# Nanobody mutations against a BrnT family toxin

The target is a BrnT family toxin from the Terrabacteria group.

Target sequence: MVYTDIQQWRCLVYIESLEIDDHILDKIETKHGITFEEVEEACLSDRRHIRRSREGLYKLFSQTAAGRYVLVVLVYLGSGNWKVVTAREMTDMERRLYSKATGGE

Starting nanobody, numbered sequentially rather than by an antibody scheme: QVQLVESGGGLVQAGDSLRLSCAASGRTFDILALGWFRQAPGKERERVASIYTAGGPPDYADSVKGRFTISRDNAKRTLYLQMNTLKPEDTAVYYCAALDEYDNTYWGQGTQVTVSS

Folding the sequences together gives this model.
């Protein structure tokens, strides 16, 4: 079944590049205290969990190298290229759901 | 908070075109996506088209690809839906929607589109 294969692949989604406009980068650093380096760490982490969301957006739940729990919202541009829409820390509920989805341990 | 007001609905014939508008006011800097949804009688609300504040290509439901175009005028804070080659199955209440970064969705009141054969 094609849907089953796609769901299995979502945890292994290939990311060739991340694009971010300067005004979005400034916003996430100013508002959420998240740097582009932390966004990259989260997106390349073995502990990432990616879900398709409303409006055709993708949510990437992950941790930075320092263990910070972050959510990165992405738009797919094709060919492994993605655009960062925003990034912020997970809420407490999102952290609990993330822990369950990734097995916790 | 974001307030959304739709306009441009009406009664048209199959094959006609119609342009919907959505005026946005309030705090819009936290909005990630703007979109159009529709709900026909007895059916679940479905997404029609989405456009992203960070850029990238718009996303369309398969049923409207090639016929509908979503666009935005940032200076006027207005979202548009150009609907061409309308079919009776496009009959629905059309809602403007905005999605913020915490998954809150803000809805307009809706505008009726009726396509007669």
């Amino acid at each position: 079944m094609v849907y089953t294969d796609i769901q299995q692949w979502r945890c292994l989604v290939y990311i060739e590049s991340l694009e971010i406009d300067d005004h979005i980068l400034d916003k996430i650093e100013t508002k959420h205290g998240i740097t582009f380096e932390e966004v990259e760490e989260a997106c390349l982490s073995d502990r990432r969990h990616i879900r398709r969301s409303r409006e055709g957006l993708y949510k990437l739940f992950s941790q930075t190298a320092a263990g910070r729990y972050v959510l990165v919202v992405l738009v797919y541009l094709g060919s492994g290229n993605w655009k960062v829409v925003t990034a912020r820390e997970m809420t407490d509920m999102e952290r609990r759901l993330y822990s369950k989805a990734t097995g916790g341990e | 908070q974001v307030q959304l007001v739709e306009s441009g609905g009406g009664l048209v014939q199959a094959g006609d075109s119609l342009r919907l508008s959505c005026a946005a006011s309030g705090r819009t800097f936290d909005i990630l996506a703007l979109g159009w949804f529709r709900q026909a009688p007895g059916k679940e609300r479905e997404r029609v088209a989405s456009i992203y504040t960070a850029g990238g290509p718009p996303d369309y439901a398969d049923s409207v690809k090639g016929r509908f175009t979503i666009s935005r005028d940032n200076a006027k804070r207005t979202l548009y839906l150009q609907m061409n080659t309308l079919k009776p199955e496009d009959t629905a209440v059309y809602y403007c929607a905005a999605l913020d970064e915490y998954d809150n969705t803000y809805w307009g009141q809706g505008t009726q589109v009726t396509v007669s054969s």

Every structure here, and every verdict on binding, comes from computation rather than measurement.

## Design 1: P57→K

The starting nanobody is the initial reference, and its CDR2 residue P57 just grazes target L77. Lysine here is predicted to be very harmful. No reliable binding arrangement emerges, so contacts cannot explain the loss, though proline may help shape the loop.

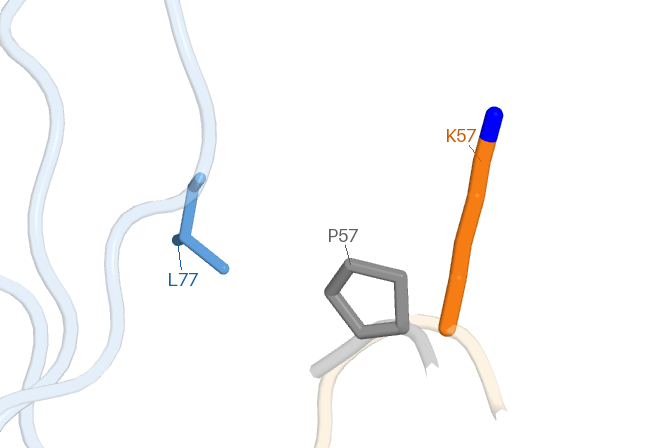
P57→K beside target L77, with the old side chain gray, the new one orange and target residues blue. Dashes in these pictures mark polar contacts in a single prediction; the discussion ignores those that don't recur across predictions.

## Design 2: G56→A

Also in CDR2, binder G56 lightly brushes target L77 and K83. Adding a methyl group is predicted to be harmless. The alanine rests against target V75 without a clear benefit, and the reference keeps glycine.

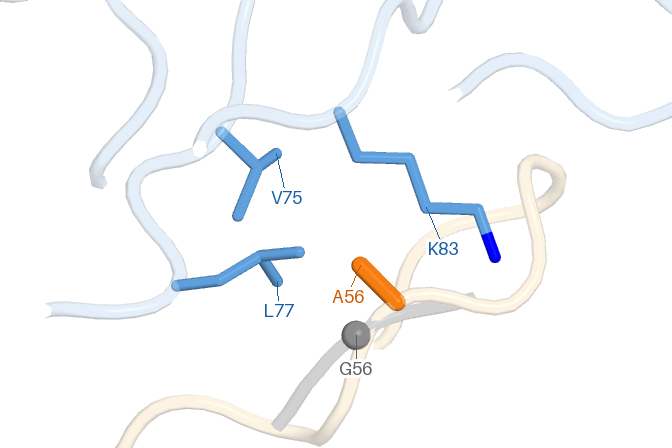
G56→A with target V75, L77 and K83.

## Design 3: Y102→R

In CDR3, Y102 lies against target R88 and T91. The prediction for arginine is strongly harmful, and the complex cannot be modelled with confidence. A positive charge probably makes a poor substitute for an aromatic ring beside target R88.

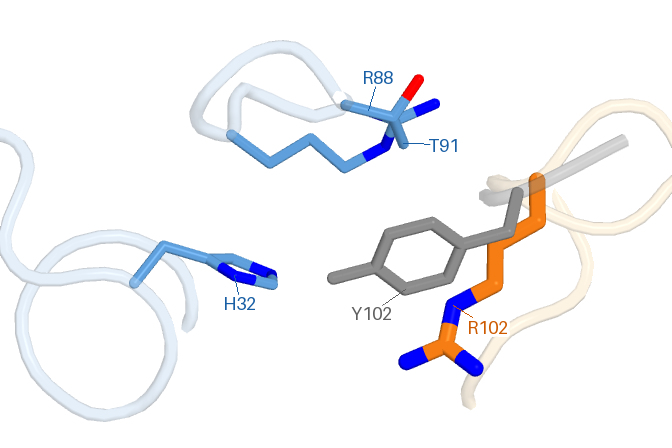
Y102→R with target H32, R88 and T91.

## Design 4: F29→S, L32→I and N104→T

In CDR1, F29 skims target K27 and K31, while L32 sits against target V73, V85 and T86. N104 in CDR3 has no lasting target contact. Together the mutations are predicted to be very helpful, and this design becomes the reference.

I32 meets target L57 and V85, S29 grazes target K27, and T104 still has no steady partner. Binder Y102 loses contact with target T91. Branched isoleucine may fit the hydrophobic strand surface better, but no mutation can be credited individually.

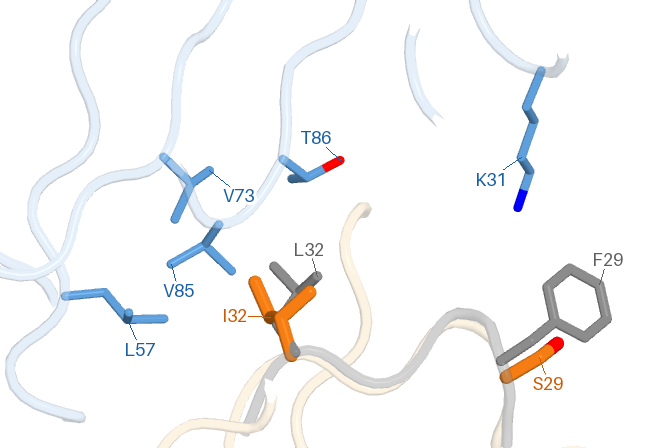
L32→I and F29→S with target K31, L57, V73, V85 and T86.

## Design 5: S50→M, D59→E and D103→Q

In CDR2, S50 hydrogen-bonds to the backbone of target E55, and D59 forms a salt bridge with target R52. CDR3's D103 pairs with target K59, close to the like-charged target E94. The combination is predicted to be very harmful.

M50 touches target E55 without the hydrogen bond, although binder T105 gains one to that residue. E59 retains its salt bridge, and Q103 hydrogen-bonds to target K59 and E94. Losing the serine's bond and D103's charge pair may outweigh the relief from repulsion.

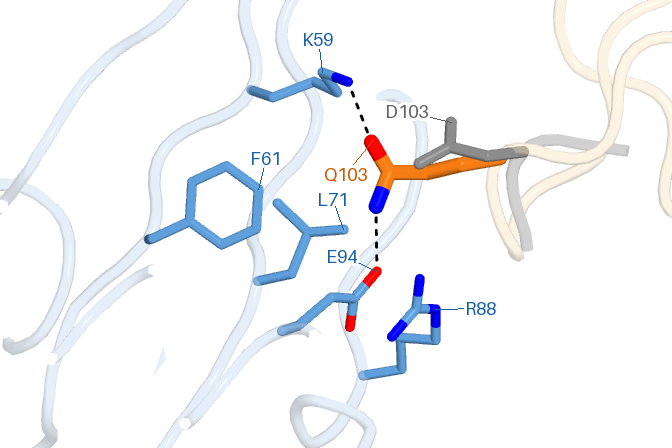
D103→Q with target K59, R88, E94 and nearby residues.

## Design 6: S29→W, Y52→N and A54→Q

Binder S29 only skims target K27. In CDR2, Y52 hydrogen-bonds to the target E55 backbone and covers target L57 and V75, while A54 touches target V85 and makes a backbone hydrogen bond to target K83. This set is predicted to be harmful.

W29 remains peripheral, and N52 keeps the hydrophobic neighbours but loses the hydrogen bond. Q54 contacts target I24, K83 and V85 without the backbone bond. Binder Y102 regains target T91, but framework R47 loses its contacts with target R52, R54 and E55. The missing hydrogen bonds are a plausible cause.

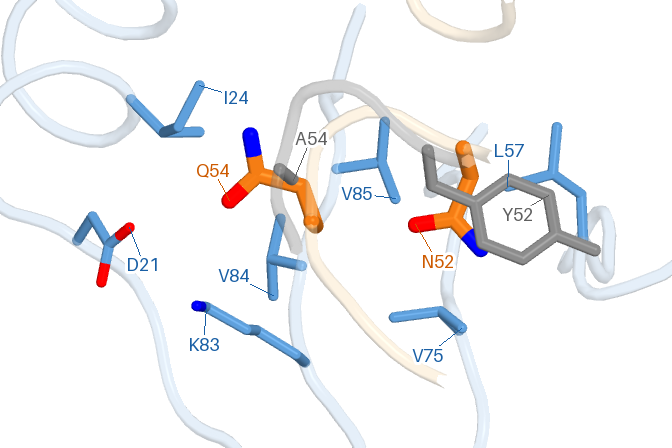
A54→Q and Y52→N with target residues including I24, L57, V75, K83 and V85.

## Design 7: Y52→N

Here only Y52 changes, the binder residue linking target E55, L57 and V75. Alone, asparagine is predicted to be very harmful, leaving no trustworthy placement. It is probably too short to do both of tyrosine's jobs, and the accompanying mutations in design 6 apparently soften that loss.

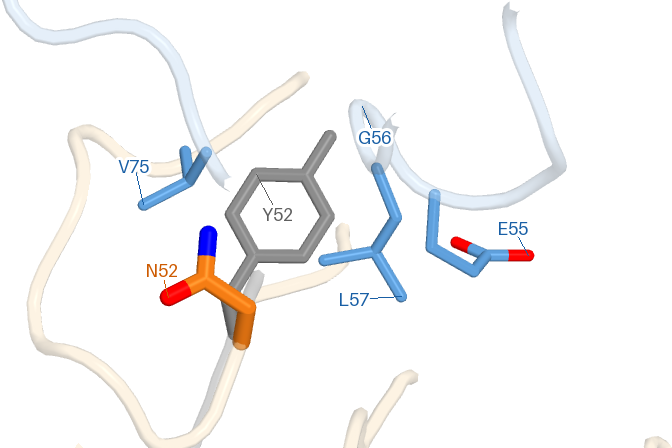
Y52→N with target E55, G56, L57 and V75.

## Design 8: E101→D

CDR3's E101 forms a salt bridge with target K31, hydrogen bonds with target H32 and T86, and a backbone hydrogen bond with target R88. Shortening it by one methylene is predicted to be helpful, so D101 joins the reference.

Aspartate pairs with both target K27 and K31. It keeps the bonds to target H32 and R88 and still touches T86, though without a hydrogen bond. The shorter chain seems to position its charge better beside this basic helix.

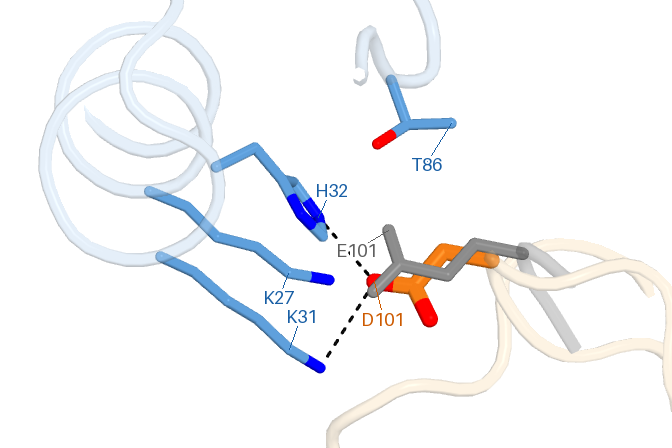
E101→D with target K27, K31, H32 and T86.

## Design 9: S29→G, D30→F and Y52→K

Binder S29 grazes target K27, D30 in CDR1 pairs with target K31, and Y52 engages target E55, L57 and V75. Replacing all three is predicted to be very harmful. No dependable complex results, perhaps because a salt bridge and an aromatic anchor are removed together.

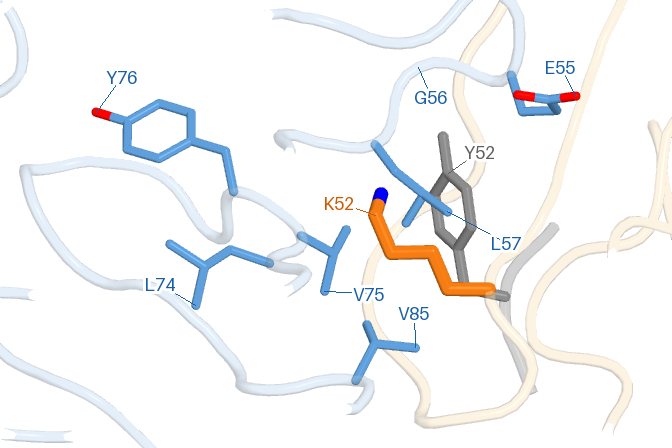
Y52→K laid onto the reference pose, with target E55, L57, V75 and their neighbours.

## Design 10: A33→V

A33 in CDR1 makes only faint contact with target E55 and L57. Valine comes out as strongly harmful in the prediction. It contacts both more fully, and binder Y102 regains target T91, but framework F37 loses target R54. The extra bulk may push a close-fitting surface out of position.

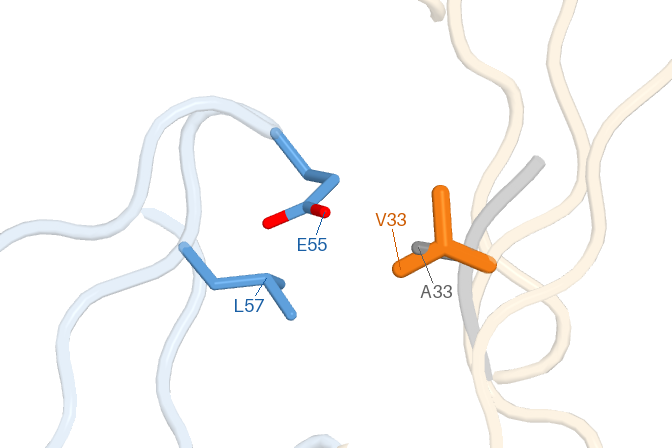
A33→V with target E55 and L57.

## Design 11: A33→K, G56→A and D101→E

Binder A33 brushes target E55 and L57, binder G56 brushes target L77, and D101 holds the polar network around target K27 and K31. The predicted effect is very harmful.

The nanobody shifts: K33 hydrogen-bonds to the backbone of target W9 and C11, A56 meets target Y76, and E101 pairs with target R51. Binder I32, F37 and R47 lose contacts. Since A56 and E101 each fit the original site in earlier designs, the long lysine is the likeliest cause.

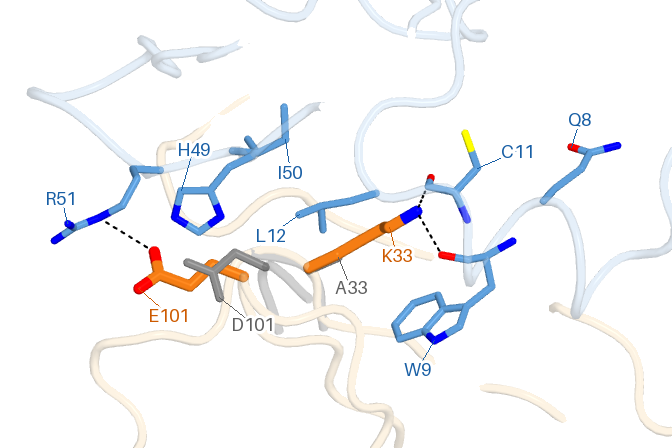
D101→E and A33→K, with the old binder laid onto the new pose near target W9, C11, H49 and R51.

## Design 12: D101→Q

Binder D101 bridges target K27 and K31 and also contacts target H32, T86 and R88. Neutral glutamine is predicted to be very harmful, with no convincing docked structure. The similarly sized glutamate works at this site, which points to negative charge as the requirement.

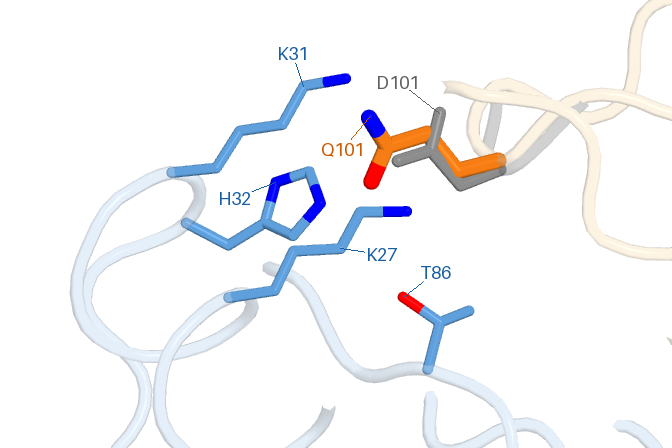
D101→Q laid onto the reference pose, with target K27, K31, H32 and T86.

## Design 13: S29→A, A54→L and P57→R

Binder S29 skims target K27, A54 engages target K83 and V85, and P57 grazes target V75, Y76 and L77. Together these mutations are predicted to be very harmful, and the binding geometry becomes uncertain. Another basic residue in place of proline echoes design 1, although leucine's bulk could contribute.

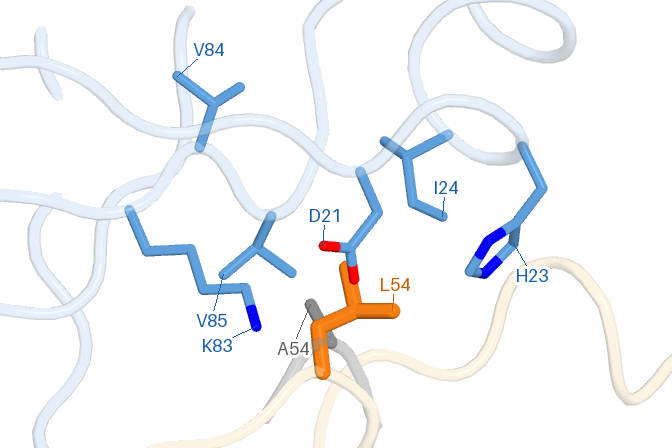
A54→L with target I24, K83, V85 and surrounding residues.

## Design 14: D30→E, D101→S and Y102→P

Binder D30 pairs with target K31, D101 with target K27 and K31, and Y102 leans on target H32 and R88. The computed outcome is strongly harmful, without a reliable structure to inspect. Serine removes a charge, while proline removes the aromatic ring and constrains CDR3; either could be responsible.

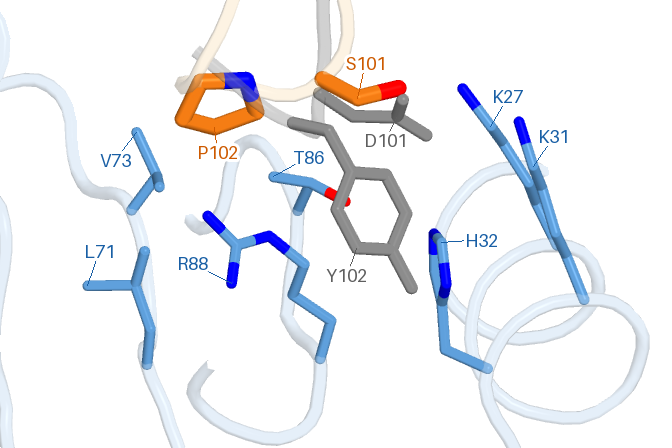
D101→S and Y102→P laid onto the reference pose, near target K27, K31, H32, T86 and R88.

## Design 15: T105→S

T105 in CDR3 hydrogen-bonds to target R54. Serine is predicted to be harmless. The bond survives, binder A33 settles against target E55, and binder W107 meets target R54. The hydroxyl appears sufficient, but with no clear gain the reference keeps threonine.

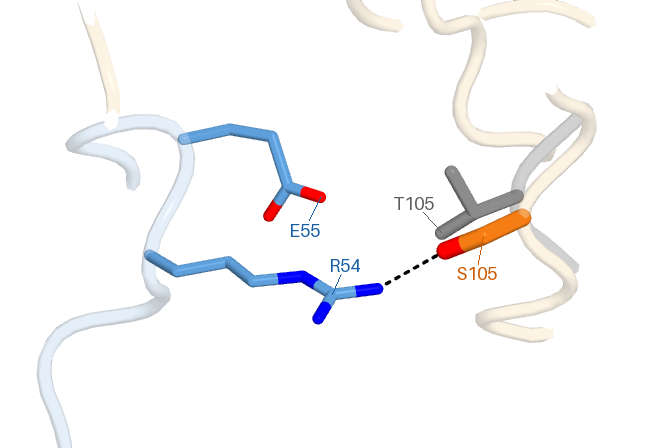
T105→S with target R54 and E55.

## Design 16: S29→D, Y52→H and P57→V

Binder S29 lightly touches target K27, P57 skims target V75 through L77, and Y52 engages target E55, L57 and V75. This combination is predicted to be very harmful, and the nanobody cannot be placed confidently. Judging by the earlier single mutations, losing Y52 or P57 could explain it.

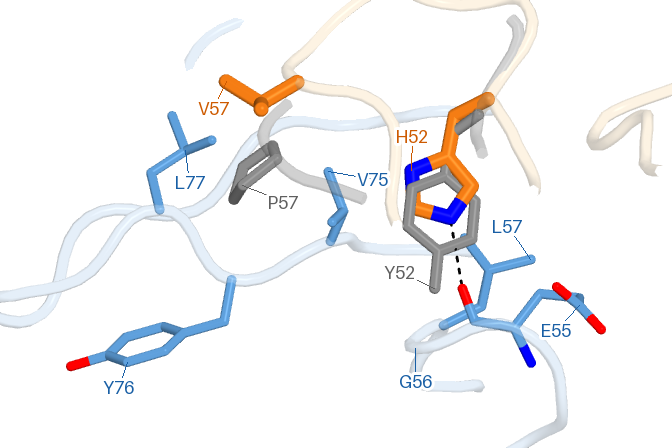
Y52→H and P57→V with target E55, L57, V75, Y76 and L77.

## What this target wants from a binder

Design 8 is the best overall, carrying F29→S, L32→I, E101→D and N104→T. It is predicted to bind much better than the starting nanobody, with moderate confidence in the modelled interface.

Final sequence: QVQLVESGGGLVQAGDSLRLSCAASGRTSDIIALGWFRQAPGKERERVASIYTAGGPPDYADSVKGRFTISRDNAKRTLYLQMNTLKPEDTAVYYCAALDDYDTTYWGQGTQVTVSS

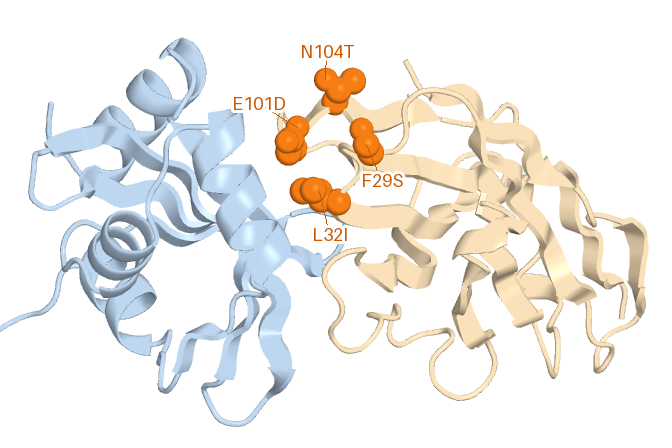
The final complex, with the target pale blue, the binder pale orange and side chains that differ from the start as orange spheres.

The predictions favor acidic binder residues facing the target's basic ones: D101 at target K27 and K31, D30 at K31, D59 at R52 and D103 at K59. The evidence is clearest at binder position 101, where aspartate beats glutamate and glutamine fares badly.

They also favor covering the target's hydrophobic L57, V75 and V85 with binder I32, Y52 and A54, although I32's benefit is seen only alongside S29 and T104. The preferred design keeps Y102 against target R88, and uses R47, S50 and Y52 to hydrogen-bond to the backbone of the target's R54–E55 loop.

Binder positions 56 and 105 tolerate alanine and serine, respectively. The predictions argue against enlarging A33, replacing Y52, neutralizing position 101, or putting a positive charge at 57 or 102. Extra contact alone does not ensure better predicted binding.